The binder covered a stretch of loops and adjoining helices on the surface of a hydrolase. Acidic and basic side chains were scattered across this site, among aromatic rings and exposed backbone groups.

Target sequence: MSSYDAVIFDNDGVLTQLTAGELVEEAVRETLAAVGVDSPRERDVEALYGHDPAAVREVCEAYDLDPESVWRLRERKASRAQQAAMRAGDKPLYEDVTAVRSLDAGKGLVSNNQHETVEFVLSHFGLADQFQCCYGREPTLDGVGRMKPEPYYLQRAIEDLGCERALYVGDSECDVRVARRSGIDSAFLRRSHRRDYDLAVDPTYEVESLHALVDRVSE

The starting minibinder, 66 residues long: MSDKYIPTDPNENELSMYASSMGISYNELMRELKRRYGLDYEELYELRKQFPGPFEFAEFIKELLR

Co-folded model of the target and the binder:
Amino acid sequence: MSSYDAVIFDNDGVLTQLTAGELVEEAVRETLAAVGVDSPRERDVEALYGHDPAAVREVCEAYDLDPESVWRLRERKASRAQQAAMRAGDKPLYEDVTAVRSLDAGKGLVSNNQHETVEFVLSHFGLADQFQCCYGREPTLDGVGRMKPEPYYLQRAIEDLGCERALYVGDSECDVRVARRSGIDSAFLRRSHRRDYDLAVDPTYEVESLHALVDRVSE
Amino acid sequence: MSDKYIPTDPNENELSMYASSMGISYNELMRELKRRYGLDYEELYELRKQFPGPFEFAEFIKELLR
Repeated sequence: MSSYDAVIFDNDGVLTQLTAGELVEEAVRETLAAVGVDSPRERDVEALYGHDPAAVREVCEAYDLDPESVWRLRERKASRAQQAAMRAGDKPLYEDVTAVRSLDAGKGLVSNNQHETVEFVLSHFGLADQFQCCYGREPTLDGVGRMKPEPYYLQRAIEDLGCERALYVGDSECDVRVARRSGIDSAFLRRSHRRDYDLAVDPTYEVESLHALVDRVSE
Repeated sequence: MSDKYIPTDPNENELSMYASSMGISYNELMRELKRRYGLDYEELYELRKQFPGPFEFAEFIKELLR
């Protein structure tokens, strides 16, 4: 029996491996070309690559473009690029995701990635039956402002799961911080890409695998 | 992994780029900002919102560590 009513997982670095930034940069350049910006400045690419609504609005104003339309297209193209990578085997699951199936708790997925991308992860890898809710960011500039460490999406997942004691599992400082802001426990998953990462906040647990996580919380 | 990737933590991603441009690690940048100014992740996250974009924030961080 798990110590928690629910365990809520990040995606990137936790369930699936990370996305190469080159995929997103190409999606951004395709977005700019599609809206008529054929010779973008480097600052135009940086604005759409990043996650700053004010930078997006500034670039769109300079080209007399609607920022919400441009951002929606950017999110769609970035999601399609990641979906193609997952189909090609270039963004696989971690081996230890199998441990999630044995966990006796409600399960949710909350990710800073696009909601469309999160839904594709669950469907493509056959995980949809394991998760009672999922939240990625909405394809709007408001959705960008709601990303972790803002607690908006995590609080929605907690409400959907109807849980009193929840654990959030992630691989970044923002994951530990969003759990704190939401009043729940955290597990920091120290994947290989985090071996030298100095975590400046104390998680409830620090583990090196999902196998170890499940063992720790199932006692 | 040393390859560029989509940041699941956009604040960390921006700060890592700033650190790299100054020839130091993310860990070193965060230690120095904490040591010199008492700025941690939470304070940098909120401070970032007061800047129009990442270029302007990068210049501010560089000035703090000059």

All structures and binding effects described here were computed, and experiments might show something different. Each variant carried one edit to the binder and was compared with the running best, initially the starting design.

## Arginine at position 41

The first edit put arginine in place of Tyr41, which lay in the binder's third helix against target Glu173, Cys174 and Arg177. With arginine in place, predicted binding was far weaker than for the running best. No reliable pose emerged, though lost ring packing and repulsion from Arg177 were plausible causes.

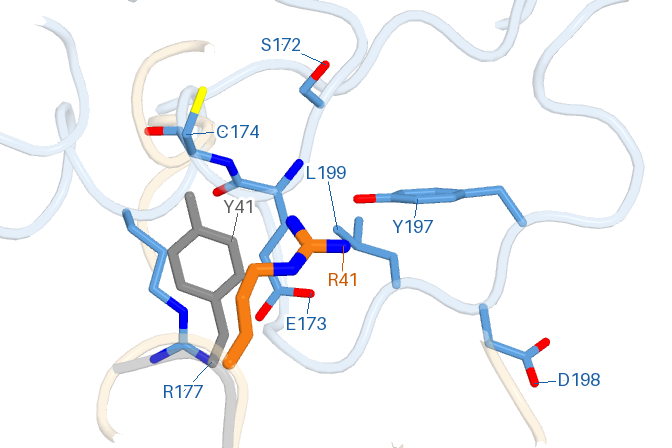
Arginine (orange) in place of Tyr41 (gray), overlaid on the earlier pose, with target Glu173, Cys174 and Arg177 in blue. Only one of the repeated predictions is pictured each time, with dashes for its possible hydrogen bonds; the description keeps to bonds found in a majority of the models.

## Aspartate at position 27

Binder Asn27, in the second helix, touched target Asp198 and hydrogen-bonded to its backbone and that of Asp196. When aspartate was placed there, contact with the target was expected to weaken sharply. The variant could not be positioned with confidence. Aspartate lacks the amide's hydrogen-bond donor, and its charge probably repelled both target aspartates.

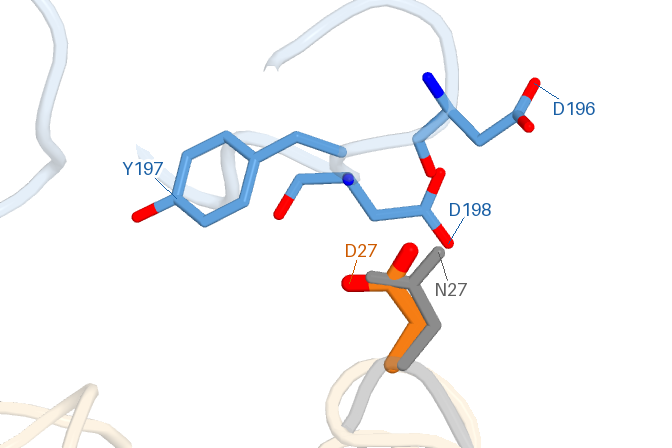
Aspartate in place of Asn27, overlaid on the earlier pose beside target Asp196, Tyr197 and Asp198.

## Glutamine at position 12

Glu12, in the binder's first helix, formed a salt bridge with target Arg194 and rested against Tyr197. The variant with glutamine in place of Glu12 was predicted to bind far less strongly than the running best. Its placement was uncertain, but glutamine's similar size suggested that the missing charge mattered.

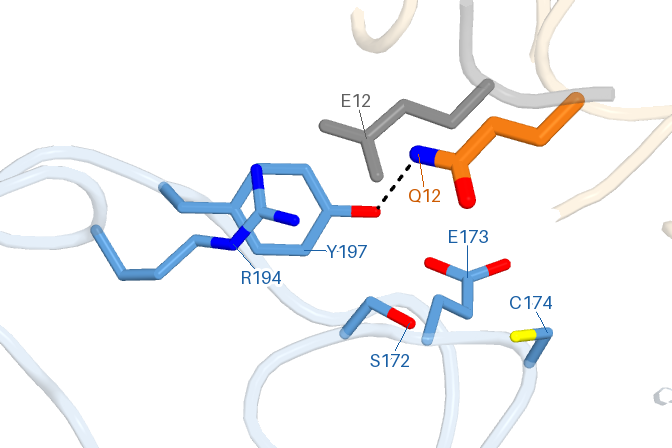
Glutamine in place of Glu12, near target Arg194 and Tyr197.

## Glycine at position 10

Binder Pro10, in the first helix, nestled against target His51 and Met147. With glycine in place of Pro10, the modelled complex seemed much more loosely bound. It had no dependable geometry. Removing the ring probably cost both nonpolar contact and backbone rigidity.

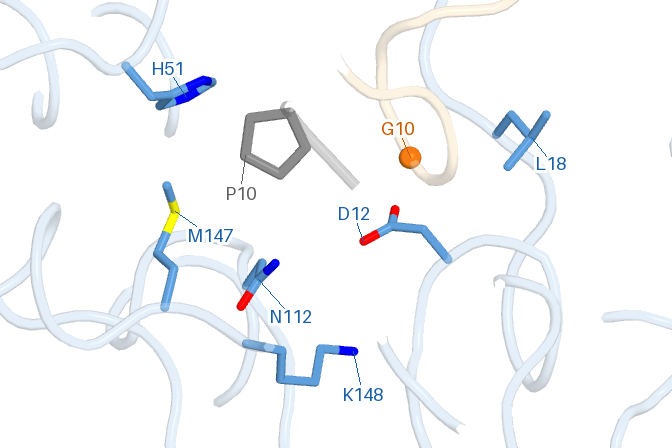
Glycine in place of Pro10, overlaid on the earlier pose near target His51 and Met147.

## Tyrosine at position 12

Tyrosine in place of Glu12 changed the binder's partner for target Arg194 and Tyr197. Introducing it gave a large decline in predicted binding. No trustworthy arrangement was found. Like glutamine, tyrosine could not form the salt bridge, again pointing to a need for negative charge.

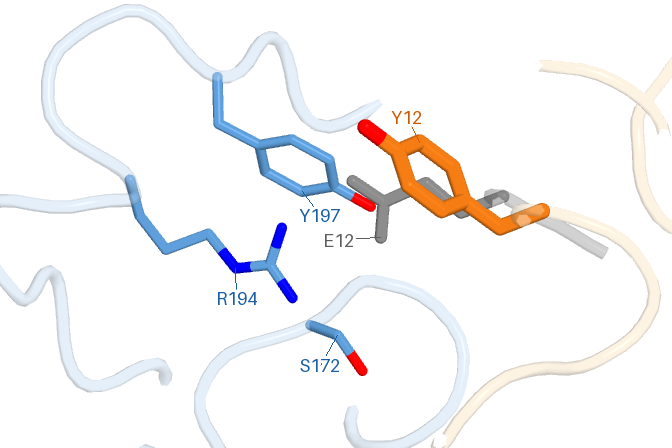
Tyrosine in place of Glu12, with target Ser172, Arg194 and Tyr197.

## Isoleucine at position 5

Tyr5, in the binder's opening loop, only grazed target Thr19, Gly21 and Tyr49. With isoleucine in place of Tyr5, computed binding was weaker than for the running best. Isoleucine settled against Tyr49, but binder Asp9 lost its hydrogen bond to the backbone of target Cys174. That loss may have outweighed the local gain.

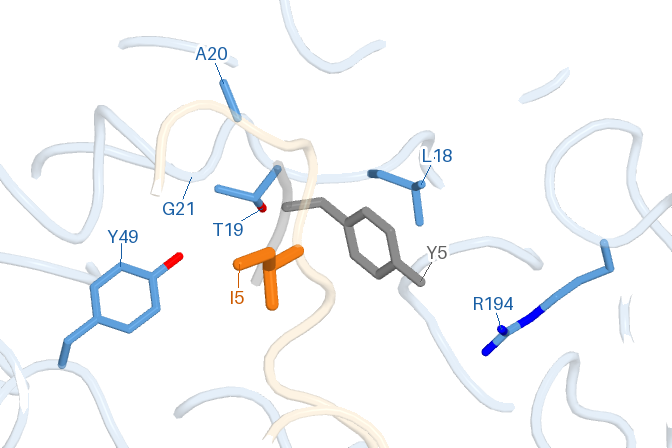
Isoleucine in place of Tyr5, near target Thr19, Gly21 and Tyr49.

## Glutamine at position 41

Glutamine in place of Tyr41 exchanged the ring lying against target Glu173, Cys174 and Arg177 for a neutral amide. When this edit was applied, contact was predicted to weaken greatly. The pose was unresolved. Since glutamine added no charge, lost packing seemed a better explanation than repulsion alone at this position.

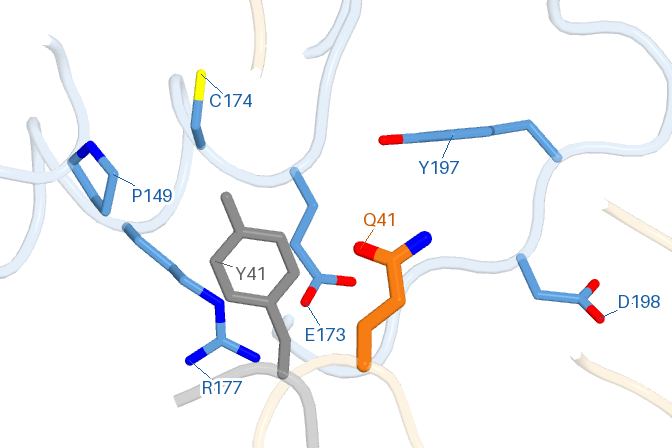
Glutamine in place of Tyr41, beside target Glu173, Cys174 and Arg177.

## Lysine at position 9

Asp9, in the binder's opening loop, touched target Cys174 and hydrogen-bonded to its backbone. Assessed for binding, the variant with lysine in place of Asp9 was predicted to hold far less strongly than the running best. It found no convincing position. Lysine cannot accept a hydrogen bond through its charged side chain, which probably removed an anchor.

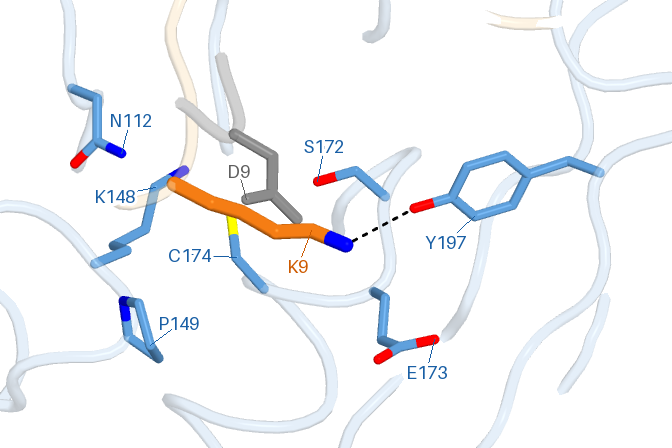
Lysine in place of Asp9, near target Lys148, Glu173 and Cys174.

## Leucine at position 41

Leucine in place of Tyr41 offered a nonpolar side chain where the ring had met target Glu173, Cys174 and Arg177. With leucine, the computed complex seemed far more loosely bound. Its contacts could not be assigned reliably. Charged, polar and aliphatic replacements had all fared poorly, suggesting that this patch needed tyrosine's broad, flat shape.

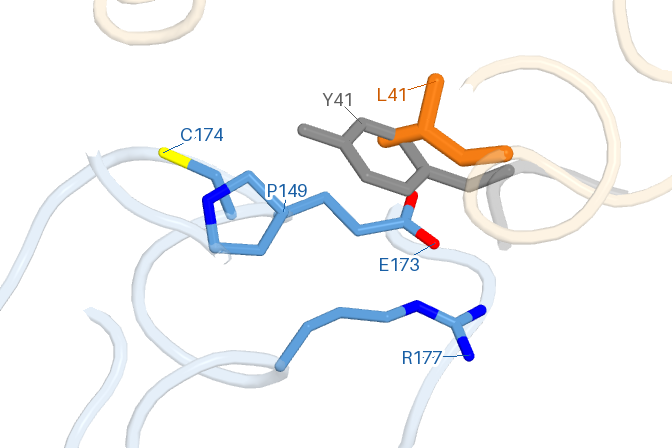
Leucine in place of Tyr41, overlaid on the earlier pose by target Glu173, Cys174 and Arg177.

## Serine at position 9

Serine in place of Asp9 shortened the side chain that bonded to the backbone of target Cys174. Introducing it brought a steep decline in predicted binding. No clear pose remained. Taken with lysine, this suggested that the site required aspartate's reach, its charge, or both.

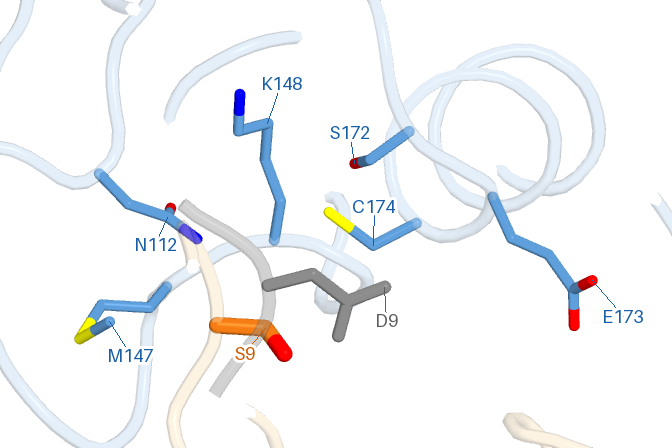
Serine in place of Asp9, near target Ser172, Glu173 and Cys174.

## Tyrosine at position 4

Lys4, in the binder's opening loop, brushed target Thr19 and Gly21. With tyrosine in place of Lys4, predicted binding was about the same as for the running best, and the edit was not kept. The ring also skimmed target Ala20, Glu22 and Tyr49, apparently too lightly to matter.

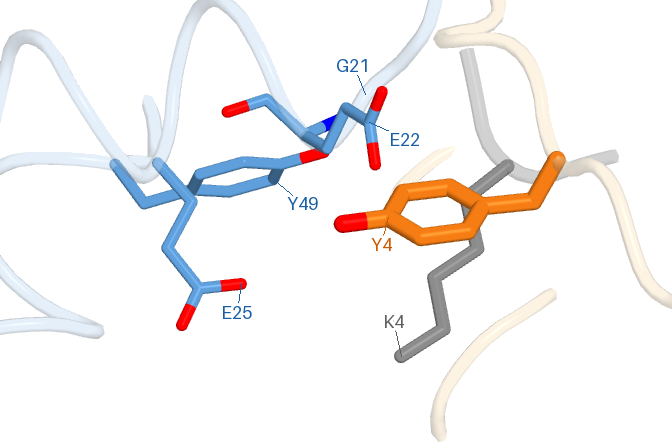
Tyrosine in place of Lys4, with target Gly21, Glu22 and Tyr49.

## Asparagine at position 26

Binder Tyr26, in the second helix, leaned on target Tyr197. When asparagine took its place, contact was expected to weaken markedly. The binding geometry was left in doubt, but a short amide probably could not replace the contact between two aromatic residues.

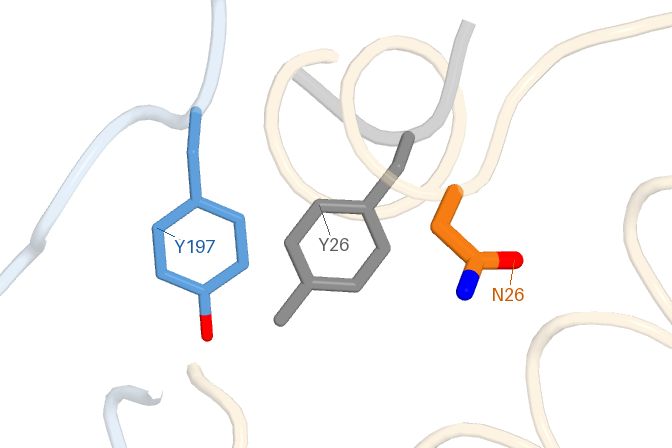
Asparagine in place of Tyr26, beside target Tyr197.

## Phenylalanine at position 13

The running best was still the starting design, whose Asn13, in the first helix, made no lasting target contact. The variant with phenylalanine in place of Asn13 was predicted to bind more strongly and became the running best.

The ring lay against target Tyr49 and Gly50, probably burying surface that asparagine had left open. Elsewhere, binder Tyr5, Met17 and Asp40 gained contacts with target Ala20, Tyr49 and Ala200, respectively. Binder Glu12 lost its contact with target Tyr197, and binder Asn27 let go of target Asp198, so the gain may have reflected a wider resettling.

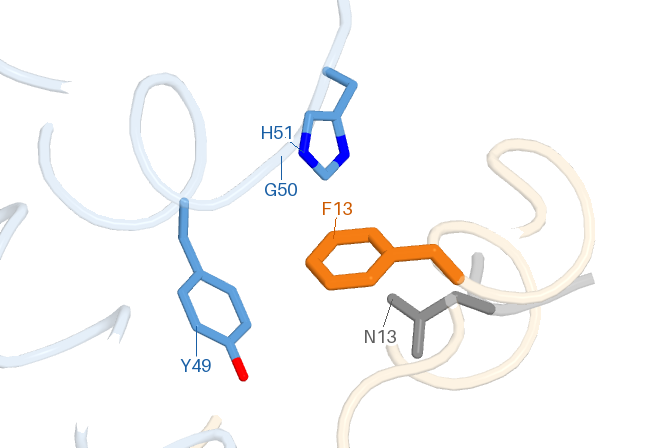
Phenylalanine in place of Asn13, with target Tyr49, Gly50 and His51.

## Aspartate at position 8

Thr8, in the binder's opening loop, touched target Asp12 and hydrogen-bonded through its own backbone to target Asn112. With aspartate in place of Thr8, the modelled complex seemed more loosely bound, so threonine stayed. The backbone bond survived, but the new carboxylate sat near target Asp10 and Asp12, making repulsion the likely cost.

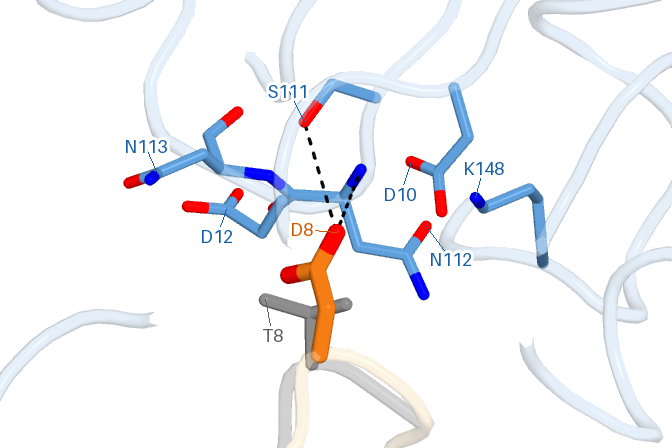
Aspartate in place of Thr8, near target Asp10, Asp12 and Asn112.

## Glutamine at position 54

Binder Pro54, in the fourth helix, rested on target Asp52 and Ala55. Introducing glutamine in place of Pro54 gave an improvement in predicted binding, and the edit was carried forward.

Glutamine kept those contacts and hydrogen-bonded to the backbone of target Glu46, while its own backbone bonded to Asp52. Proline lacks a backbone amide hydrogen, so the new donors probably helped. Binder Phe55 also reached target Ala55, although binder Glu56 came near the like-charged target Glu58.

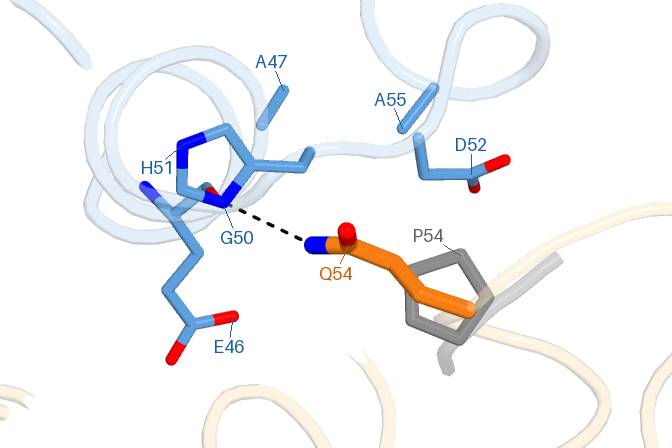
Glutamine in place of Pro54, with target Glu46, Asp52 and Ala55.

## Leucine at position 3

Asp3, in the binder's opening loop, made only glancing contact with target Gly21, Glu22 and Tyr49. With leucine in place of Asp3, computed binding was stronger than for the running best, and the edit was kept.

Leucine's backbone hydrogen-bonded to target Tyr49 and the backbone of Gly21. The backbone of binder Ser2 bonded to target Glu25, and binder Ile6 met Gly21 and Tyr49. Removing a negative charge near Glu22 may have let the loop lie closer, since leucine's side chain showed no packing of its own.

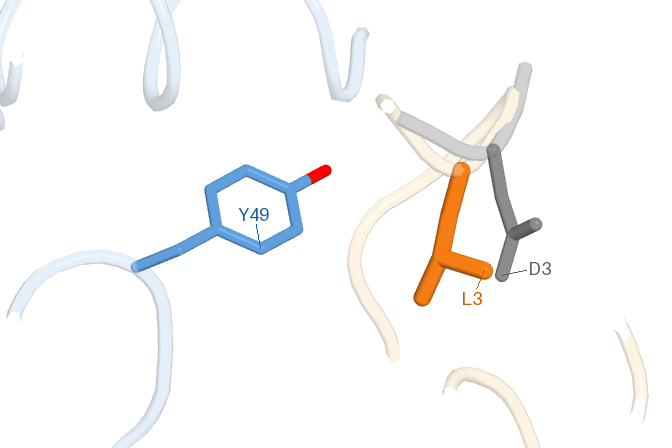
Leucine in place of Asp3, near target Tyr49.

## Glutamine at position 20

Binder Ser20, in the first helix, had no consistent partner on the target. When glutamine was put in its place, binding was expected to persist essentially unchanged, and serine was retained. Glutamine found no partner either, which probably explained the result.

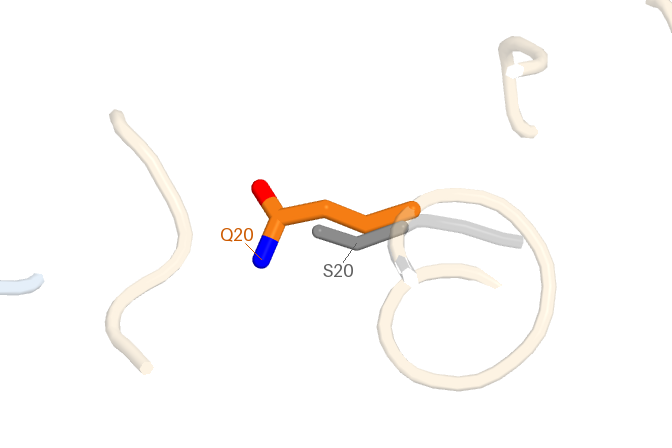
Glutamine in place of Ser20, with no target residue close enough to show.

## Isoleucine at position 18

Binder Tyr18, also in the first helix, did not steadily engage the target. The variant with isoleucine in place of Tyr18 was predicted to bind about as strongly as the running best and was not adopted. Isoleucine likewise stayed clear, suggesting a position outside the interface.

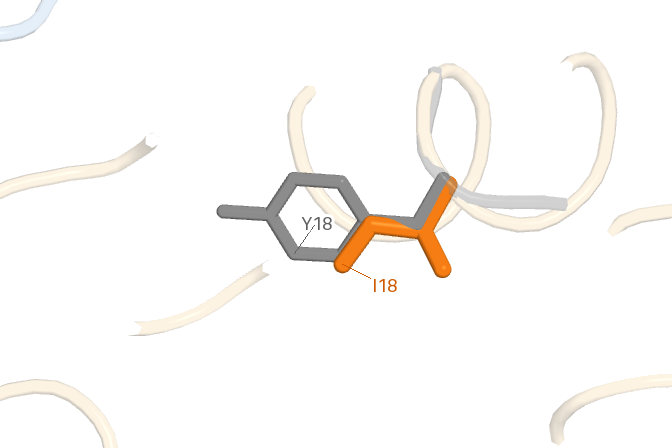
Isoleucine in place of Tyr18, with no target residue within drawing range.

## The resulting design

The best design overall combined leucine in place of Asp3, phenylalanine in place of Asn13 and glutamine in place of Pro54. Its interface was modelled with confidence, and its predicted binding was far stronger than that of the start.

Its sequence: MSLKYIPTDPNEFELSMYASSMGISYNELMRELKRRYGLDYEELYELRKQFPGQFEFAEFIKELLR

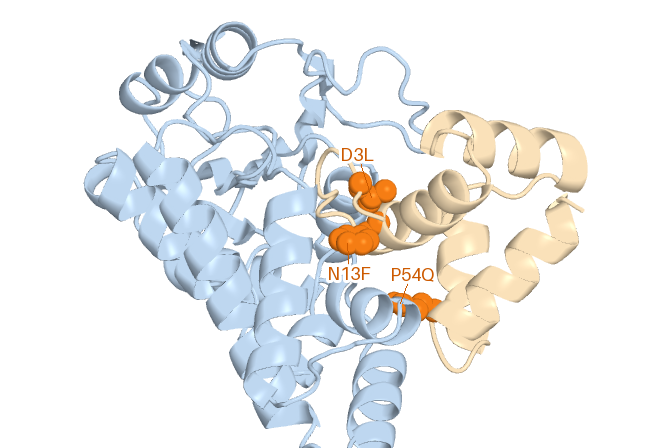
The whole final complex, with the target pale blue, the binder pale orange and the side chains changed from the start as orange spheres.

The predictions favored a binder with tyrosines at positions 26 and 41, proline at 10, aspartate at 9, glutamate at 12 and asparagine at 27. Every replacement tried at these positions was very costly. Binder Arg31, Glu42, Arg48 and Lys49 added salt bridges, though their worth was not tested.

Around that core, the predictions favored an aromatic ring at position 13 against target Tyr49, a hydrogen-bonding glutamine at 54, and an uncharged leucine at 3, in a loop that paired with the target's backbone. Positions 4, 18 and 20 each tolerated the one edit tried. The changes to avoid were removing the core rings and polar anchors, trading binder Tyr5 for isoleucine, and placing negative charge at binder positions 8 or 27, beside the target's own aspartates.